Student: What surface of the target does the binder cover?

Tutor: A mostly helical patch, mixing charged and polar side chains with a few hydrophobic ones, on a core-binding (CB) domain-containing protein from Xenorhabdus cabanillasii. Every structure here is computed, and so is every verdict on whether binding rises, falls or holds.

Student: The target sequence is: MRAAELERNGVSTQNDTEDLTVGDLLHKYLNDPDLGGKAGKTKKYVLNMLLDSDLSKLTLSELSVSHIIEYCKQRRSTGITPSTINHDVSYLTSVLKSAKPIYNIDYVSNPAYEARPLLIQMG

The starting nanobody, numbered sequentially along its chain, is: QVQLQESGGGLVQAGGSLRLSCAASERTSSIVSMGWFRQAPGREREFLAQIFWRTGDTYYAESVKDRTTISRDNAKNTVYLEMNNLNADDTGIYFCAAADRYRRLDGGNADYWGQGTQVTVSS

Predicted complex (target, then binder):
């Protein structure tokens, strides 16, 4: 069971000191037949857009509320509505929530969740 | 700038195995996955396998997955392709490829390519 779980999650036992990136987690989620594989069209689109963004290159430990807000400001500058951006951030919130209980990654922070009140206040 | 160097090509006997290596000049933040392609005489370049560097997740072309393994060695900044039970149709130039974004390579696009190494299968 543990070997199969490690293979399914893609976590290598050879280099336990390397920190996974936001992109690593997004990749695991999107290719999970029970989670990202069942996601609706809009959610898959948003998560793939995040994979192509600079956010995906940050490690989970580096990811901060300020990174989320800056990403959202950049999105807003292209004409995307605040309502749409808030929904997109909620998709990232659900992915970050899956890290520990689903993939056994030692990560419990959720900067996307923490950013939401600030994003609402900003409009 | 990422540079990819393949090794391990040459002449092999039908029914035998090949083991190719590809060393990347950088393994850090710019490379998220590596993979292998091949090009047989008179045919288009074909995807064989991909491995995501940090997660170890692997993907294979359906036509070769039963006899092909991609693996990585983080300490050597190197990925390997092993293919068993070779036949004449496996003759071609084998290319190492890398992506600096989270994408599947089976669509044919990579960000970096090696020069290729010739593999010739004799009967």
């Amino acid at each position: 069971m543990r070997a199969a779980e490690l293979e399914r999650n893609g976590v290598s036992t050879q280099n336990d000191t390397e920190d996974l990136t936001v992109g690593d987690l997004l990749h695991k989620y999107l290719n999970d037949p029970d989670l990202g594989g069942k996601a609706g069209k809009t959610k898959k689109y948003v998560l793939n857009m995040l994979l192509d963004s600079d956010l995906s290159k940050l490690t989970l430990s580096e990811l901060s509320v300020s990174h989320i807000i800056e990403y959202c400001k950049q999105r807003r500058s292209t004409g995307i509505t605040p309502s749409t951006i808030n929904h997109d951030v909620s998709y990232l919130t659900s992915v970050l929530k899956s890290a520990k209980p689903i993939y056994n990654i030692d990560y419990v922070s959720n900067p996307a969740y923490e950013a939401r009140p600030l994003l609402i206040q900003m409009g | 700038q990422v540079q990819l160097q393949e090794s391990g090509g040459g002449l092999v006997q039908a029914g035998g195995s090949l083991r190719l290596s590809c060393a990347a000049s950088e393994r850090t933040s710019s490379i998220v996955s590596m993979g292998w392609f091949r090009q047989a005489p008179g045919r288009e370049r074909e995807f064989l396998a991909q491995i995501f560097w940090r997660t170890g997740d692997t993907y294979y072309a359906e036509s070769v997955k039963d006899r092909t393994t991609i693996s990585r060695d983080n300490a050597k900044n190197t990925v390997y392709l092993e293919m068993n039970n070779l036949n004449a149709d496996d003759t071609g130039i084998y290319f190492c490829a890398a992506a600096d974004r989270y994408r599947r390579l089976d669509g044919g696009n990579a960000d970096y390519w090696g020069q290729g190494t010739q593999v010739t299968v004799s009967s």

What happens on changing the binder's aspartate 100 to phenylalanine and tyrosine 102 to threonine, in CDR3?

Tutor: That mutant scores below the starting design, our first baseline. Neither has a reliable pose, so contacts cannot explain the difference.

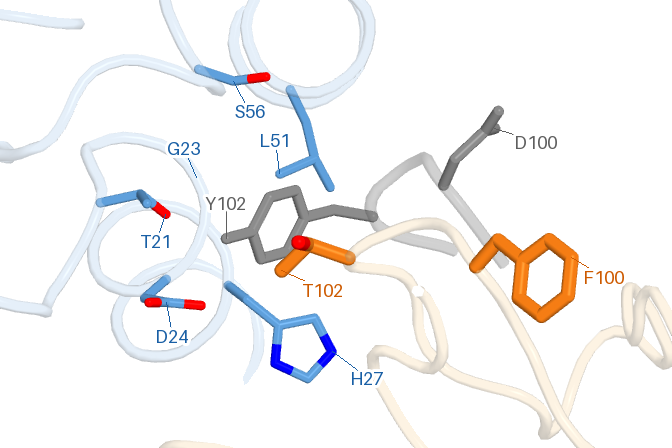
Aspartate 100 to phenylalanine and tyrosine 102 to threonine, with old side chains gray, new ones orange, and target residues including Asp24, His27 and Leu51 blue. Each close-up shows one of several predicted models, with close polar atoms joined by dashes; a bond that most other predictions lack is treated as absent in the text.

Student: And phenylalanine 52 to isoleucine with threonine 55 to arginine, in CDR2?

Tutor: The pair is predicted to be deleterious. It removes an aromatic ring and adds a positive charge, but the binder's placement remains uncertain.

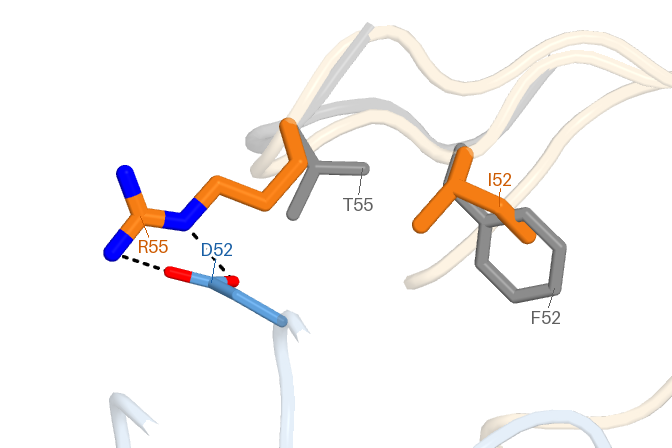
Phenylalanine 52 to isoleucine and threonine 55 to arginine, with target Asp52 and the old binder overlaid on the new pose.

Student: What about threonine 55 to aspartate?

Tutor: It scores below the baseline. A negative charge here gives no dependable pose either.

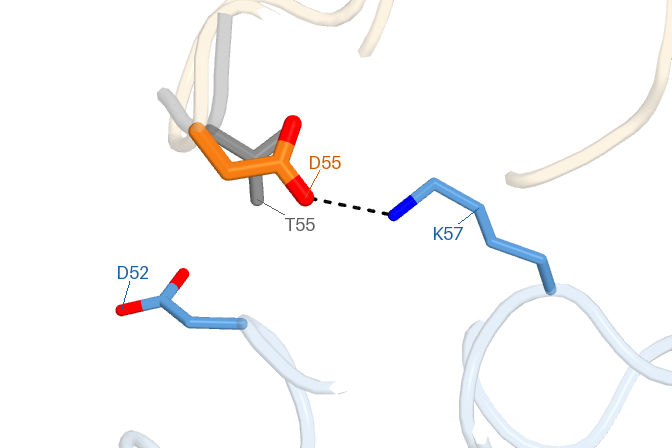
Threonine 55 to aspartate, with target Asp52 and Lys57 and the old binder overlaid on the new pose.

Student: Aspartate 57 to serine, also in CDR2?

Tutor: Trading that acid for a small hydroxyl is predicted to be damaging, with the pose still unresolved.

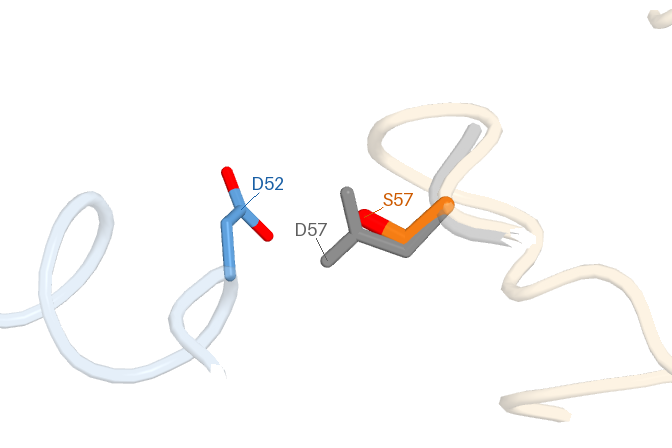
Aspartate 57 to serine, with target Asp52 and the old binder overlaid on the new pose.

Student: And aspartate 57 to phenylalanine?

Tutor: Also predicted to be deleterious. Small and large neutral replacements both lose, which suggests the charge matters, though there are no trustworthy contacts to check.

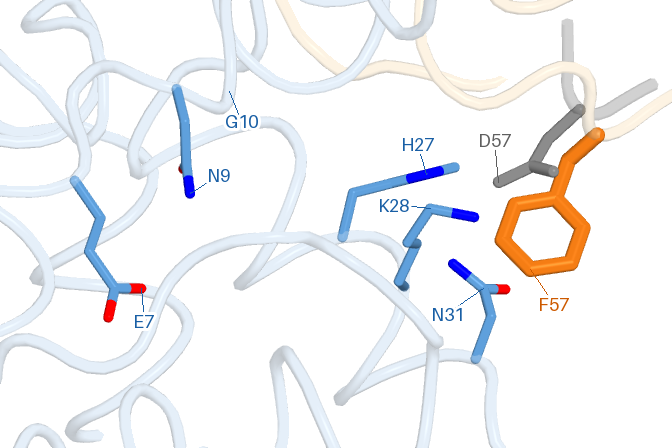
Aspartate 57 to phenylalanine, with target residues including His27, Lys28 and Asn31.

Student: Back in CDR3, tyrosine 102 to arginine?

Tutor: The mutant scores below the baseline. Replacing the ring with a long, positive side chain leaves the docking unsettled.

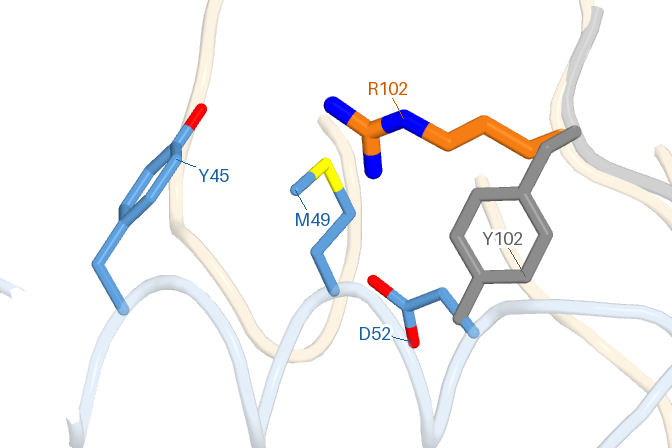
Tyrosine 102 to arginine, with target Tyr45, Met49 and Asp52 and the old binder overlaid on the new pose.

Student: How about threonine 55 to tyrosine with arginine 103 to threonine, spanning CDR2 and CDR3?

Tutor: Together they are predicted to be damaging. No credible pose emerges, and either could be responsible.

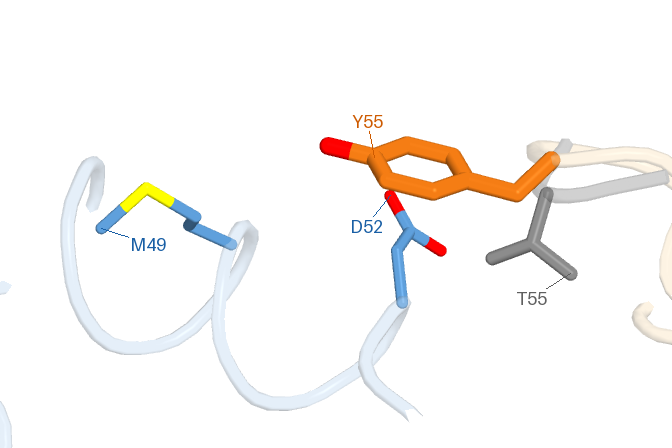
Threonine 55 to tyrosine, with target Met49 and Asp52 and the old binder overlaid on the new pose.

Student: Tyrosine 102 to histidine with arginine 104 to aspartate?

Tutor: This pair is predicted to be beneficial and becomes the baseline. A defined pose now appears. Binder His102 rests against target Gly23, Asp24, His27 and Leu51, hydrogen bonding to Asp24 and to the backbone of Gly23 and Asp24. Its compact ring can both donate and accept hydrogen bonds, which may suit this polar spot. Binder Asp104 has no lasting contact, but its charge reversal could still contribute.

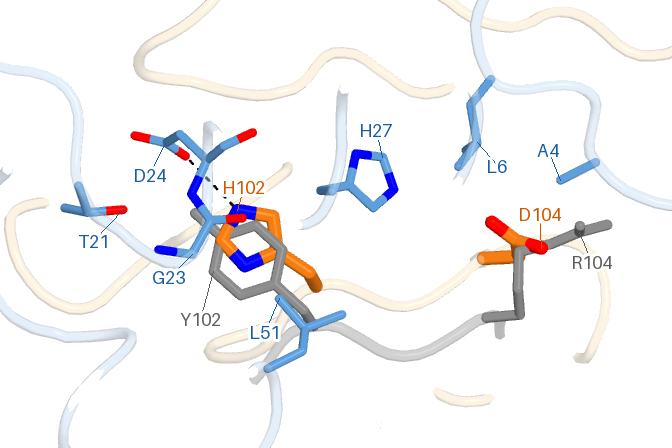
Tyrosine 102 to histidine and arginine 104 to aspartate, with target residues including Gly23, Asp24, His27 and Leu51.

Student: From there, tyrosine 59 to glycine in CDR2 with arginine 101 to tyrosine in CDR3?

Tutor: That scores far below the baseline. Binder Tyr59 grazes target His27 and binder Arg101 lies against target Asp52, whereas the mutant has no reliable pose. Lost packing or a more flexible backbone might contribute, but the substitutions cannot be separated.

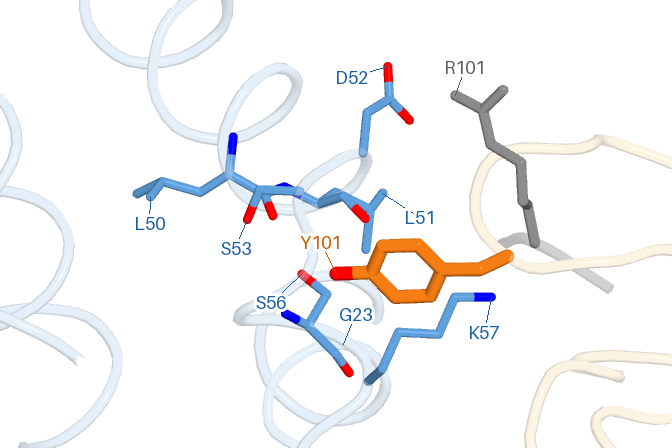
Arginine 101 to tyrosine, overlaid on the earlier pose, with target residues including Leu51, Asp52 and Lys57.

Student: Phenylalanine 52 to threonine with arginine 101 to lysine?

Tutor: They are predicted to be deleterious. Binder Phe52 packs against target His27, while the smaller threonine only brushes it and Asp24. The lysine drops arginine's contact with target Asp52. The pose shifts, bringing binder Asp57 and Thr58 onto target Gly10 to Ser12, apparently without making up the loss.

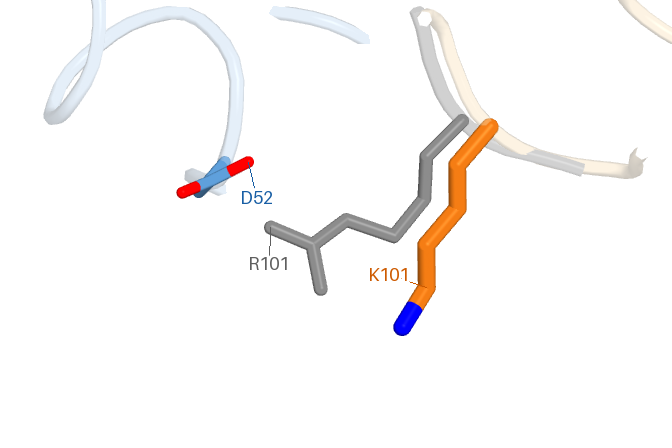
Arginine 101 to lysine, with target Asp52.

Student: What does threonine 58 to glutamate do in CDR2?

Tutor: It is predicted to be neutral, so the baseline stays. The threonine hardly reaches target Glu5, and in a shifted pose the glutamate has no consistent partner, suggesting a peripheral position.

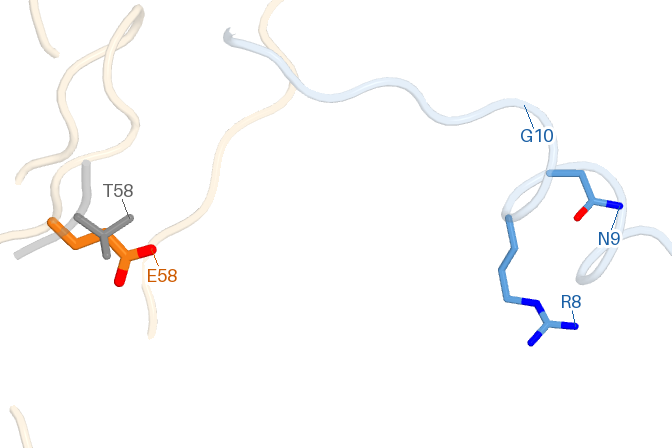
Threonine 58 to glutamate, with target Arg8, Asn9 and Gly10.

Student: Aspartate 100 to glutamate with arginine 101 to glycine?

Tutor: The pair is predicted to be advantageous and is carried forward. The contacts don't explain why. Binder Asp100's backbone hydrogen bond to target Lys57 disappears, as does binder Arg101's contact with target Asp52, and neither replacement finds a partner. As the pose shifts, binder Arg54 also loses its bond to target Asp19's backbone. Glycine may let the loop settle differently; in any case, Arg101 appears dispensable.

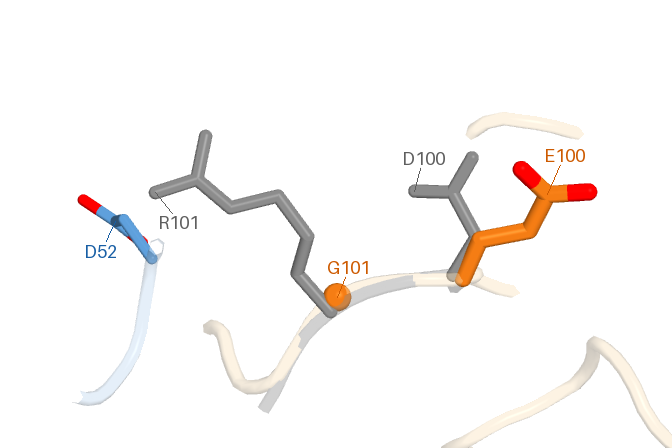
Aspartate 100 to glutamate and arginine 101 to glycine, with target Asp52.

Student: Serine 33 to alanine in CDR1 with threonine 55 to alanine?

Tutor: This is predicted to be strongly damaging. Binder Ser33 has no persistent target contact, while Thr55 sits against target Asp24 and Lys28, and the mutant's placement becomes uncertain. Trimming the threonine may cost useful packing, though the serine could be supporting the nanobody's own loops.

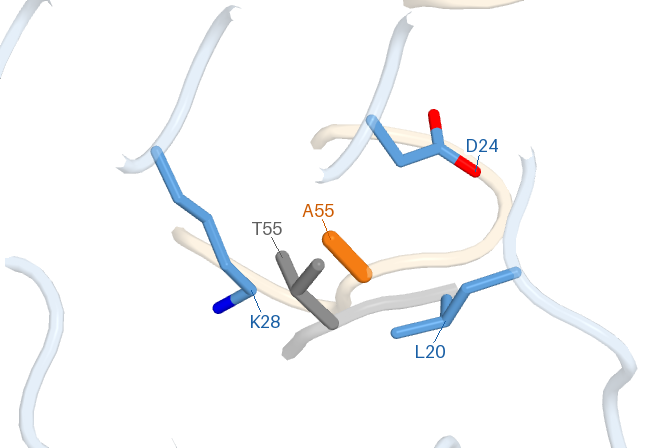
Threonine 55 to alanine, with target Leu20, Asp24 and Lys28.

Student: Phenylalanine 52 to methionine with asparagine 109 to glycine, the latter in CDR3?

Tutor: The mutant scores above the baseline and replaces it. Methionine keeps the packing against target His27, perhaps fitting more flexibly than a ring. Binder position 109 has no stable contact before or after. In the shifted pose, binder Asp104 gains a hydrogen bond to target His27, while binder Thr55 and His102 stop packing against target Asp24. Neither substitution can take sole credit.

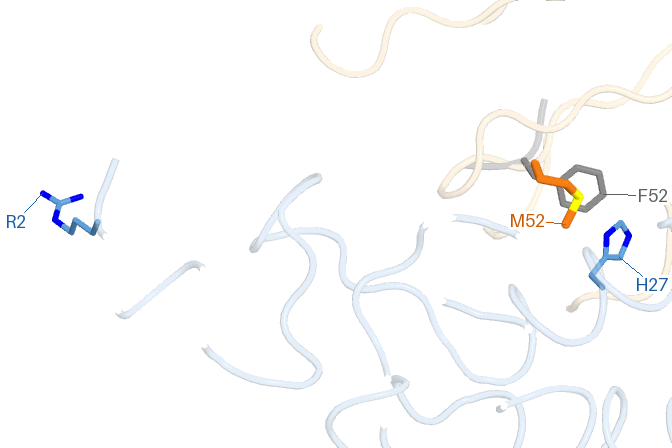
Phenylalanine 52 to methionine, with target Arg2 and His27.

Student: And aspartate 106 to leucine, in CDR3?

Tutor: It is predicted to be beneficial and joins the baseline. The aspartate has no regular partner and the leucine only skims target Asn31, so the effect is probably indirect. The pose shifts: binder Val32 meets target His27, binder Gln50 hydrogen bonds to target Asn31, and binder Thr55 returns to target Asp24. Meanwhile, binder Tyr59 leaves target His27, and binder His102 loses its packing against target Gly23 and its bond to target Asp24's backbone.

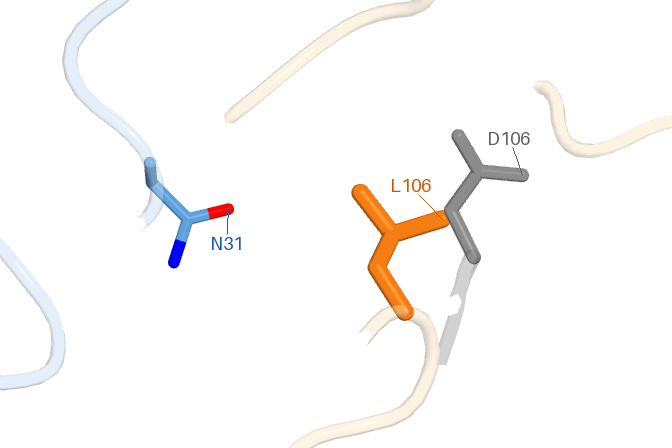
Aspartate 106 to leucine, with target Asn31 and the old binder overlaid on the new pose.

Student: Methionine 52 to tyrosine with aspartate 104 to alanine?

Tutor: That scores far below the baseline, in a different pose. Tyrosine keeps methionine's packing against target His27 and adds a hydrogen bond to it. Alanine, however, loses binder Asp104's packing against target His27 and its hydrogen bond to target Asn31. The missing carboxylate is a plausible cause, though tyrosine's bulk could also matter.

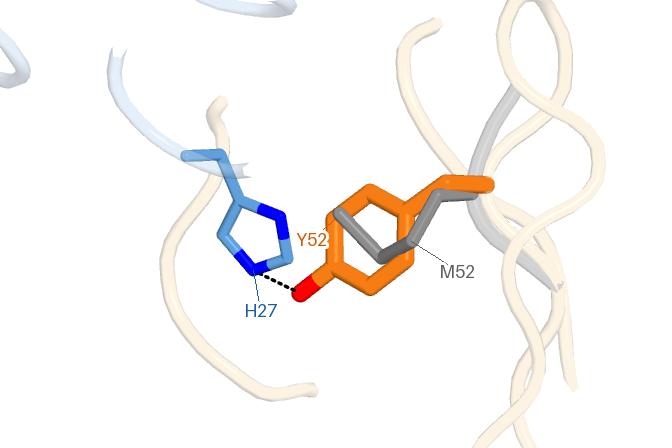
Methionine 52 to tyrosine, with target His27 and the old binder overlaid on the new pose.

Student: Which design is best overall?

Tutor: The baseline carrying Met52, Glu100, Gly101, His102, Asp104, Leu106 and Gly109. It scores far above the start, with a confidently predicted interface.

Its sequence is: QVQLQESGGGLVQAGGSLRLSCAASERTSSIVSMGWFRQAPGREREFLAQIMWRTGDTYYAESVKDRTTISRDNAKNTVYLEMNNLNADDTGIYFCAAAEGHRDLLGGGADYWGQGTQVTVSS

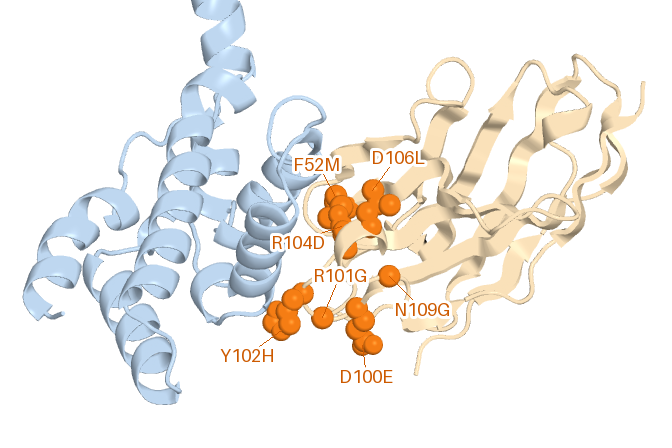
The final complex, with the target pale blue, the binder pale orange and side chains that differ from the start as orange spheres.

Student: So what does this target want from a binder?

Tutor: The predictions favor surrounding target His27 with binder Val32, a flexible hydrophobic Met52, and Asp104. Beside it, target Asn31 takes hydrogen bonds from binder Gln50 and Asp104, and packing from Tyr59. A compact polar ring suits binder position 102, where histidine lies against target Leu51 and Asp52 while its backbone bonds to target His27.

The modelled charges are complementary: binder Arg54 pairs with target Asp24, binder Arg103 with target Asp52, and binder Asp57 with target Lys28. On the binder, the predictions also favor keeping the small Thr55 and using leucine rather than aspartate at 106. They argue against neutral replacements for Asp57, aspartate at 55 and arginine at 102. Shrinking Tyr59, Thr55 or Asp104 also looks risky, although those large predicted losses each involve a second substitution.